Our starting design was an antibody Fv, modelled against a DUF3253 domain-containing protein.

The target sequence: MSERDDRIEIENAVSPGHRQRVDRAKYTAMRDALLAVLPAAPPGLSVAEAKDALLPGLPEALFPGGAKAGWWLKAVQLDLEAKGTIERAPGKPVRLFKRPPR

The starting design: VH: QITLKESGPTLVKPTQTLTLTCTVSGFSLTDYDLNWIRQPPGKALEWLGVIDDEDDINYNAAFMSRLTITKDNSKNQVVLTMNNMDPVDTATYYCARQGDDDLGRSLDYWGQGTLVTVSS VL: DIQMTQSPSSLSASVGDRVTITCKASQDIEDDLAWYQQKPGKAPKLLIYDASKRLTGVPDRFSGSGYGTDFTFTISSLQPEDIATYFCQQTLTPFLTFGQGTKLEIK

This is the structural model for those sequences.
């Protein structure tokens, strides 16, 4: 018996083996917003740049006034890195870009 | 003014269940995550778990078989239940709030803590 | 879990000295690191977040730096009221982990 479909299990690239259950609607909205702004080639955007770029695209009902956007961005980032959907470029700060599907 | 206060028994016998309540003021539990942390005398802090603003819970794996965290937003309370207490569980127990988004997962407000002694 | 290792475990210094404490993360945590001060018998108090940002009201003598896995906490000129144990904490994941602490004493 699974829990309701309003949750999704996510991975974490820096804590392999840990799984976390999060709100599906908020996760999906953040993932779509992040993927819409990330370049398809390195070096990509820093996490701070990505946050600034995606804020206008976040649904207000799910992120009132942009609340918690930083936390959701980090959760989605680490999940997508674990899945190979996005990748970080070498250097400081961390910069993110999309990888093509394999 | 933001406050957190832990309340509950200060002496528990081995095998008994500990129940601690964190009562908060000055913020809503629908907006902030609340963590439980303990500190055995003279030792390091140990994170026990978190209940977030959407009622999702993450437990420290080392304790998850014995822990339950619940909350009641209307009462401004978060409750920690820990089964099968042992003398090694003697510690000061804290509740702590995760700060605003720009603070990451830093814990910006802590309760004063309550010492729970587990002995016969 | 992300393990946090502090050094040294204890430190003795004179008033006016520069004090440096290090924290190493077992995984890359970017700049998601906090530093806490815990005075004897008290709850920890947040001083530094995002590795280098002082919380409002924290004196300028406290600073932090680092990125990735290696982090440093500095007290530029030690004061008598700075006697405490100092802890780092990774703030990247909801599975919080703390360093073991550094006990700071005044000579």
């Amino acid at each position: 018996m699974s829990e309701r479909d309003d949750r999704i299990e996510i991975e974490n690239a820096v804590s392999p083996g840990h799984r976390q259950r999060v709100d599906r609607a908020k996760y999906t909205a953040m993932r779509d917003a992040l993927l819409a702004v990330l370049p398809a080639a390195p070096p990509g955007l820093s996490v701070a740049e990505a946050k600034d770029a995606l804020l206008p695209g976040l649904p207000e009902a799910l992120f009132p006034g942009g609340a918690k956007a930083g936390w959701w961005l980090k959760a989605v980032q680490l999940d997508l890195e674990a899945k190979g959907t996005i990748e970080r470029a070498p250097g400081k700060p961390v910069r993110l870009f999309k990888r093509p599907p394999r | 003014q933001i406050t957190l206060k832990e309340s509950g028994p200060t002496l528990v016998k081995p095998t008994q269940t500990l129940t601690l309540t964190c009562t908060v003021s000055g913020f809503s539990l629908t907006d902030y995550d609340l963590n439980w942390i303990r500190q055995p005398p003279g030792k390091a802090l140990e994170w026990l778990g978190v209940i977030d603003d959407e009622d999702d819970i993450n437990y420290n794996a080392a304790f998850m078989s014995r822990l339950t965290i619940t909350k009641d937003n209307s009462k401004n309370q978060v409750v920690l239940t820990m089964n099968n207490m042992d003398p090694v569980d003697t510690a000061t127990y804290y509740c702590a709030r995760q700060g605003d988004d720009d603070l990451g997962r830093s814990l910006d407000y802590w309760g004063q803590g309550t010492l729970v002694t587990v002995s016969s | 879990d992300i393990q946090m290792t502090q050094s040294p475990s204890s430190l003795s210094a004179s008033v006016g000295d520069r004090v440096t404490i290090t924290c190493k993360a077992s995984q890359d945590i970017e700049d998601d690191l906090a530093w806490y001060q815990q005075k004897p018998g008290k709850a920890p108090k947040l001083l530094i977040y995002d590795a280098s940002k002082r919380l409002t009201g924290v004196p300028d003598r406290f600073s932090g730096s680092g990125y990735g896995t290696d982090f440093t906490f500095t007290i530029s000129s030690l004061q008598p009221e700075d006697i405490a144990t100092y802890f780092c904490q990774q703030t990247l994941t909801p599975f919080l982990t703390f360093g073991q602490g550094t006990k700071l004493e005044i000579k």

Every structure here was generated by a model, and every effect on binding was predicted from those interfaces rather than measured. Numbering runs sequentially along each chain, and binder residues are marked heavy or light.

The Fv met a basic surface with a spread of acidic side chains. Heavy Asp33, Glu54, Asp56 and Asp101 formed salt bridges with target Lys68, Lys26, Arg7 and Lys51, respectively. Light Asp28 paired with target Arg88, light Asp32 with target Lys74, and light Glu30 with both. Alongside these charge pairs, heavy Arg105 lay against target Trp71, and light Leu92 against target Val14 and Leu78.

Each mutant was made from, and compared with, the best design so far, which we'll call the parent sequence.

## Mutant 1: light 92

Changing light Leu92 to Ile gave a better predicted binder. This CDR-L3 residue kept its contacts with target Val14 and Leu78 and added target Lys74. Isoleucine branches closer to the backbone than leucine, a shape that may have fitted this helix better. Although heavy Asp33 lost its salt bridge to target Lys68, the mutant became the parent sequence.

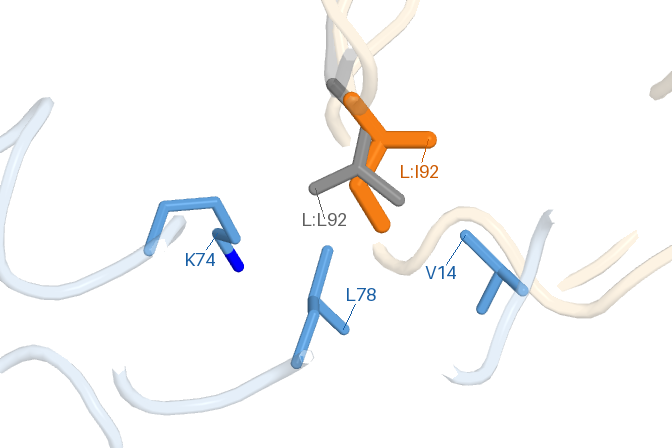
Light Leu92 to Ile beside target Val14, Lys74 and Leu78, with the old side chain gray, the new one orange and target residues blue. In every panel, a dashed line is a polar contact in that particular model; the text goes by what most predictions agree on, which may be fewer bonds.

## Mutant 2: heavy 98 and 105

With heavy Gln98 to Val and Arg105 to Tyr, both in CDR-H3, the Fv was predicted to bind more tightly. Valine only grazed target Trp71, as glutamine had, while tyrosine gave up arginine's steady contact with that ring. So the contacts didn't explain the gain. Removing a positive charge near a basic target might have helped, but neither substitution was tested alone. Both were carried forward.

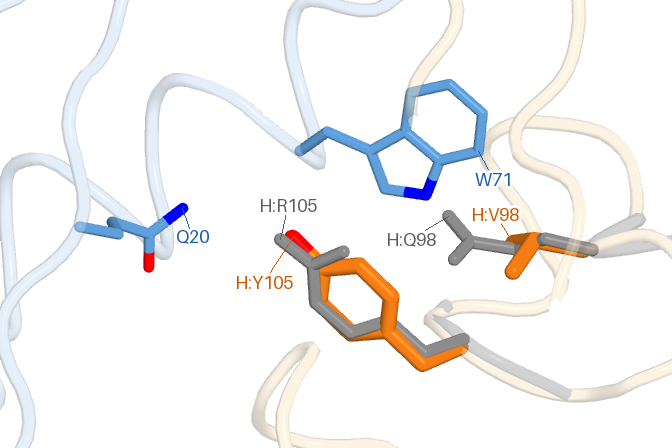
Heavy Gln98 to Val and Arg105 to Tyr, with target Gln20 and Trp71.

## Mutant 3: heavy 58 and 101, light 93

Next came heavy Asn58 to Leu, heavy Asp101 to Phe and light Thr93 to Trp, a far poorer predicted binder. The mutant could not be placed reliably on the target, leaving only the old contacts to reason from. Heavy Asn58 and light Thr93 had been peripheral. Heavy Asp101, however, had paired with target Lys51 and hydrogen-bonded to the backbone of target Gly70 and Trp71. A phenyl ring can do neither, making that substitution a plausible but unproven cause.

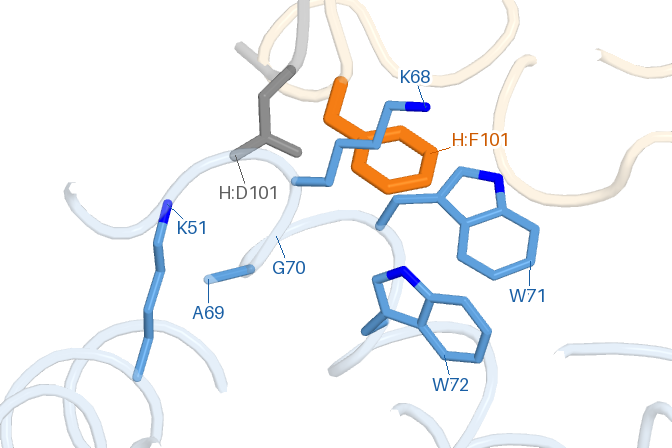
Heavy Asp101 to Phe, with target Lys51 and the stretch from Lys68 to Trp72.

## Mutant 4: heavy 31

Heavy Asp31 to Glu left predicted binding about the same. This CDR-H1 residue hydrogen-bonded to target Lys68 through its own backbone both before and after, so side-chain length probably mattered little. The parent sequence stayed as it was.

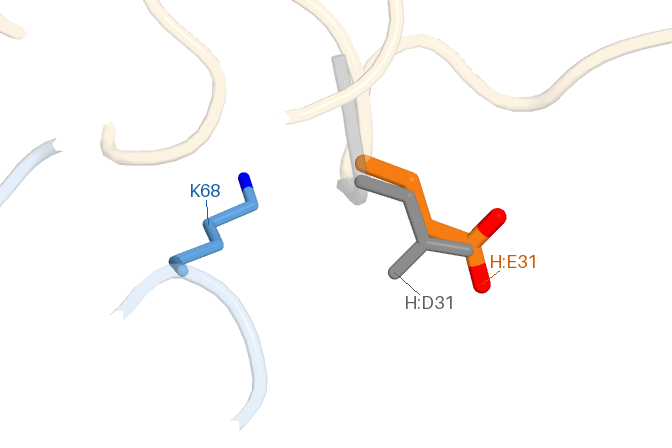
Heavy Asp31 to Glu beside target Lys68.

## Mutant 5: heavy 31 and 54

Combining heavy Asp31 to Glu with heavy Glu54 to Leu was predicted to weaken binding. Since the first had been neutral alone, suspicion fell on the second, in CDR-H2. Leucine kept the backbone hydrogen bond to target Arg7 and removed a negative charge near target Asp23, but sacrificed the salt bridge to target Lys26. In this setting the trade seemed unfavorable, and the pair was dropped.

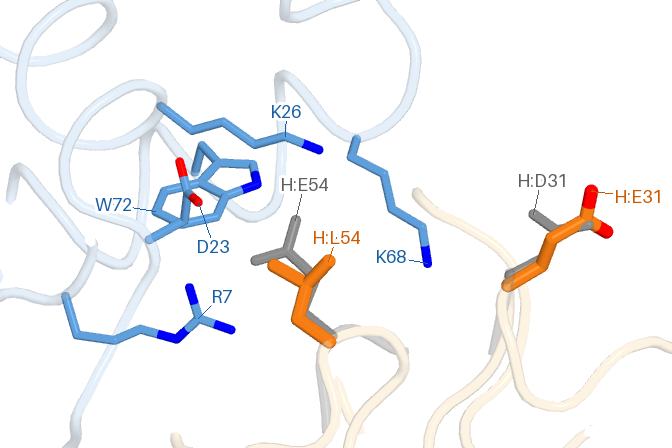
Heavy Asp31 to Glu and Glu54 to Leu, with target Arg7, Asp23, Lys26 and Lys68.

## Mutant 6: light 30

After light Glu30 to Trp, the Fv was predicted to bind far more weakly. From CDR-L1, glutamate had bridged target Lys74 and Arg88 and hydrogen-bonded to target Gln77. Tryptophan rested against target Val47, Gln77, Arg88 and Val94 but made none of those polar bonds. Extra surface contact was apparently no substitute for a well-placed charge.

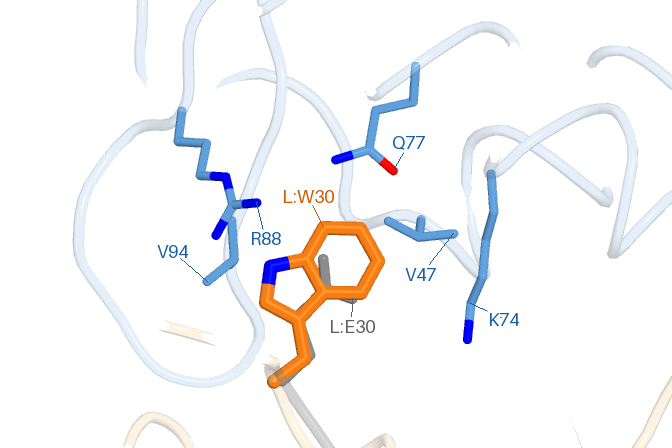
Light Glu30 to Trp among target Val47, Lys74, Gln77, Arg88 and Val94.

## Mutant 7: heavy 99, light 93

Heavy Gly99 to Asp, together with light Thr93 to Gly, made a poorer predicted binder. The new light glycine formed backbone hydrogen bonds to target Asn12 and Ser15, which threonine had only brushed. The new heavy aspartate found no steady partner, and nearby heavy Asp101 exchanged its bonds to the backbone of target Gly70 and Trp71 for a bond to that of Lys68. A disturbed CDR-H3 may have outweighed the light-chain gains.

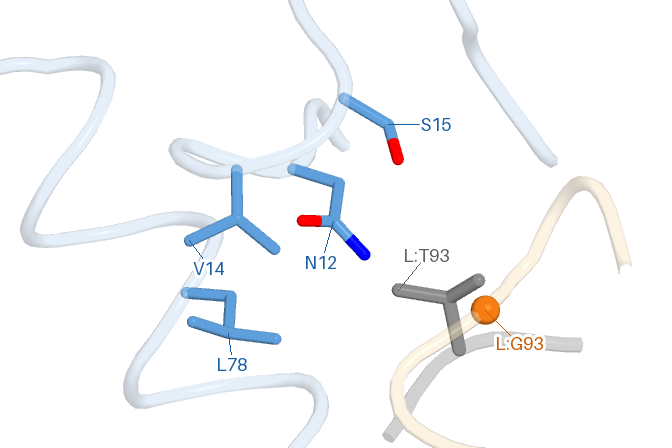
Light Thr93 to Gly, with target Asn12, Val14, Ser15 and Leu78.

## Mutant 8: heavy 56, light 92 and 93

Heavy Asp56 to Ile, light Ile92 to Leu and light Thr93 to Met were together predicted to weaken binding greatly. Heavy Ile56 spread across target Arg7, Arg21, Val22 and Asp23, but without aspartate's salt bridge to Arg7. Light Leu92 regained target Leu78, and light Met93 reached target Asn12. The missing charge pair and the reversal of our first substitution could both have contributed.

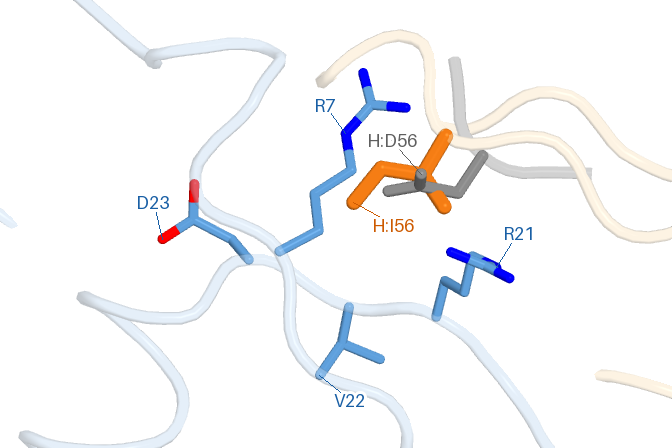
Heavy Asp56 to Ile, with target Arg7, Arg21, Val22 and Asp23.

## Mutant 9: heavy 33, 54 and 100

Heavy Asp33 to Pro, Glu54 to Leu and Asp100 to Pro were jointly predicted to strengthen binding. In CDR-H1, heavy Pro33 settled against target Trp71, where the aspartate had by then held no steady contact. Heavy Pro100, like its predecessor, only skimmed that ring. Heavy Leu54 again gave up the salt bridge to target Lys26, but this time lay against that lysine. Heavy Thr30 and Asp53 also engaged target Lys68.

Notice that the same leucine had appeared in a poorer predicted binder. The prolines, which restrict backbone motion, may have changed its setting or simply outweighed its cost. All three substitutions entered the parent sequence.

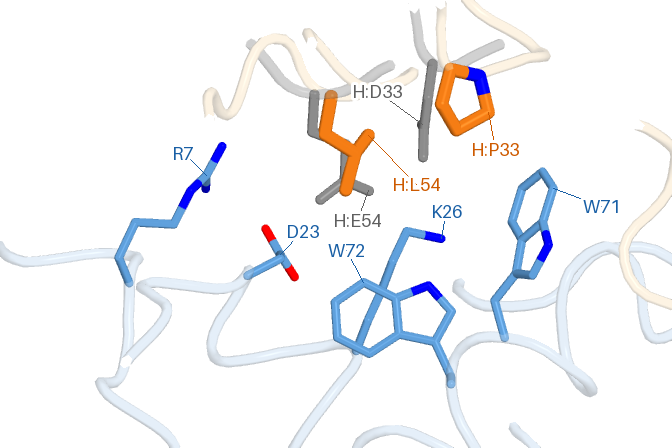
Heavy Asp33 to Pro and Glu54 to Leu, with target Arg7, Asp23, Lys26 and Trp71.

## Mutant 10: heavy 98, light 92

Reverting heavy Val98 to Gln and light Ile92 to Leu produced a much poorer predicted binder. Heavy 98 by now contacted target Trp71 with either side chain, but heavy Tyr105, which had come to rest on that ring, lost it. Heavy Thr30 and Asp53 let go of target Lys68, and light 92 traded target Lys74 for Val14 and Leu78. This supported keeping the beta-branched pair, without showing which mattered more.

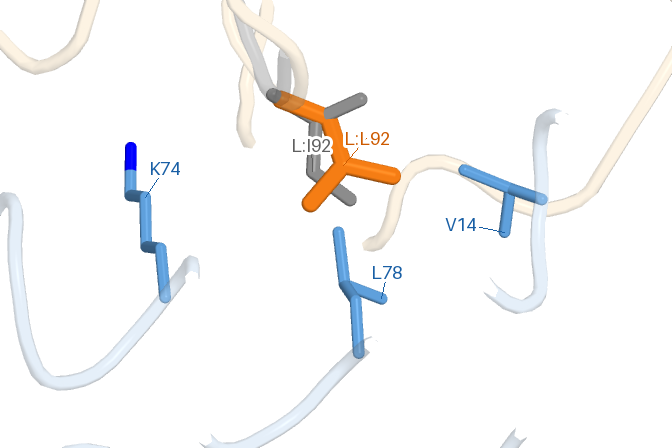
Light Ile92 to Leu, with target Val14, Lys74 and Leu78.

## Mutant 11: light 27, 30 and 95

The mutant carrying light Gln27 to Tyr, Glu30 to Tyr and Phe95 to Asn was predicted to bind much more weakly. Light Tyr27 added contact with target Pro16. Light Tyr30 hydrogen-bonded to target Gln77 and Glu81, but the salt bridges to target Lys74 and Arg88 vanished, as they had with tryptophan. Light Asn95 also lost the phenyl ring's fit against target His18 and Gln20, possibly a further cost.

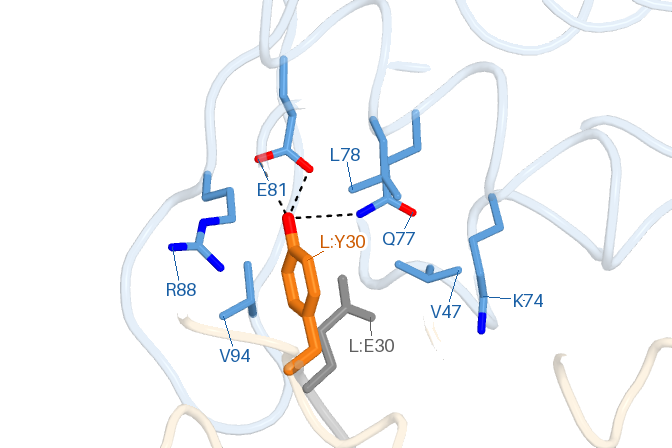
Light Glu30 to Tyr among target residues including Lys74, Gln77, Glu81 and Arg88.

## Mutant 12: light 32

Predicted binding hardly moved with light Asp32 to Tyr. The salt bridge from this CDR-L1 position to target Lys74 gave way to packing against the same lysine. That may have been an even exchange because light Glu30 still supplied a countercharge. The substitution was not kept.

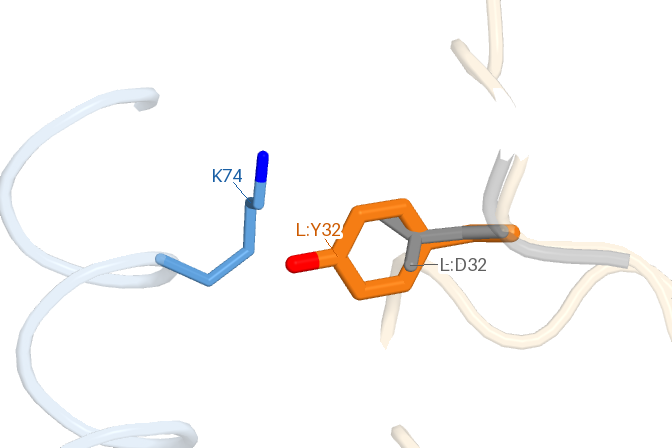
Light Asp32 to Tyr beside target Lys74.

## Mutant 13: heavy 99

On its own, heavy Gly99 to Asp was predicted to weaken binding sharply. Glycine had scarcely reached target Trp71, and aspartate made no lasting contact. Elsewhere, heavy Pro33 lost target Trp71 and heavy Thr30 and Asp53 lost target Lys68, though heavy Asp56 gained a salt bridge to target Arg21. As in mutant 7, other contacts shifted, suggesting that glycine permitted a loop shape that aspartate did not.

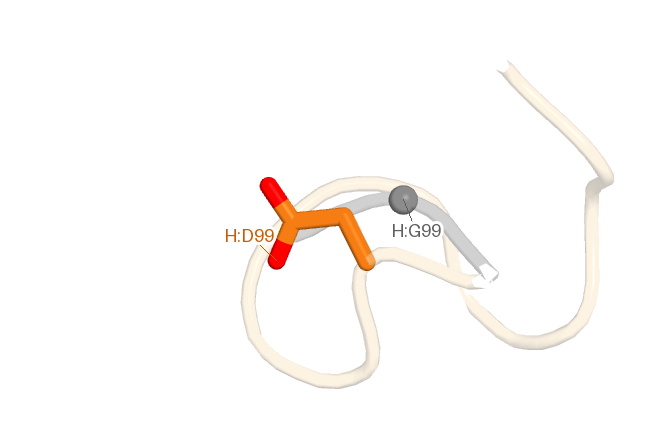
Heavy Gly99 to Asp, with the old binder laid onto the new pose and no target residue near enough to draw.

## Mutant 14: heavy 100, light 93

Pairing heavy Pro100 to Trp with light Thr93 to Leu yielded a far poorer predicted binder. Both positions had been marginal, and both gained contacts: tryptophan with target Lys68 and Trp71, leucine with target Asn12 and Ser15. Yet heavy Thr30, Pro33 and Asp53 lost their hold on that same lysine and tryptophan. The bulky ring may have displaced them, although the leucine could not be cleared of blame.

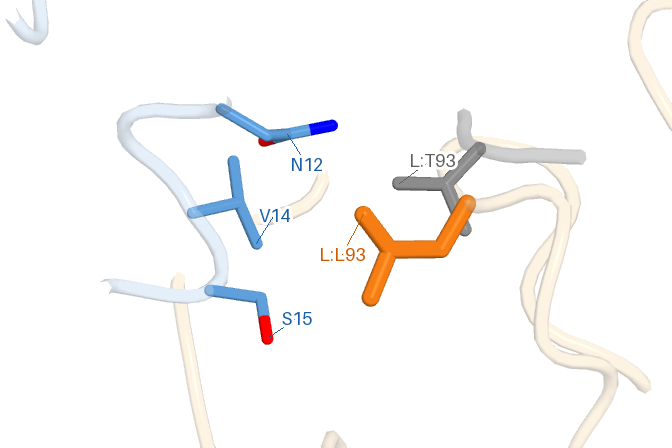
Light Thr93 to Leu, with target Asn12, Val14 and Ser15.

## Mutant 15: light 28

With light Asp28 to Thr, the Fv was predicted to bind about as tightly as before. The salt bridge to target Arg88 disappeared, while light Gln27 gained a hydrogen bond to the backbone of target Val14. Light Glu30 still paired with the arginine, perhaps making this neighboring acid dispensable. The parent sequence was retained.

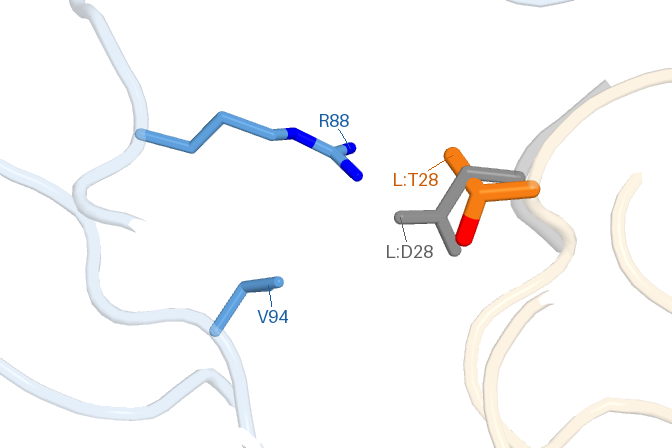
Light Asp28 to Thr, with target Arg88 and Val94.

## What this target wants

The best design overall was mutant 9, a far better predicted binder than the start, with a confidently modelled interface. It carried light Leu92 to Ile, plus heavy Asp33 to Pro, Glu54 to Leu, Gln98 to Val, Asp100 to Pro and Arg105 to Tyr.

Its sequence: VH: QITLKESGPTLVKPTQTLTLTCTVSGFSLTDYPLNWIRQPPGKALEWLGVIDDLDDINYNAAFMSRLTITKDNSKNQVVLTMNNMDPVDTATYYCARVGPDDLGYSLDYWGQGTLVTVSS VL: DIQMTQSPSSLSASVGDRVTITCKASQDIEDDLAWYQQKPGKAPKLLIYDASKRLTGVPDRFSGSGYGTDFTFTISSLQPEDIATYFCQQTITPFLTFGQGTKLEIK

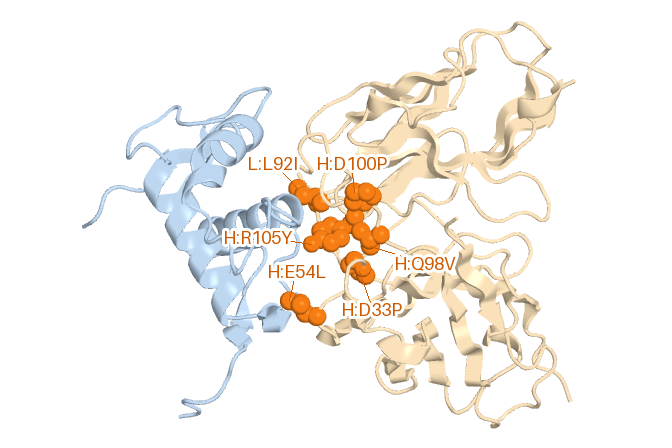
The whole final complex, with the target pale blue, the binder pale orange and the changed side chains as orange spheres.

So what should you take away? The predictions favored acids at particular places, most clearly light Glu30, between target Lys74 and Arg88. Heavy Asp56 at target Arg7 and heavy Asp101 at the backbone around target Gly70 also seemed worth keeping, though they were changed only in combinations. The acids at light 28 and 32 were replaceable.

Around those charges, the predictions favored uncharged, close-fitting side chains: heavy Pro33, Val98 and Tyr105 around target Trp71, light Ile92 against target Lys74, and probably light Phe95 at target His18 and Gln20. They favored leaving heavy Gly99 alone, and disfavored swapping a central acid for an aromatic or greasy residue, even when it touched more of the target.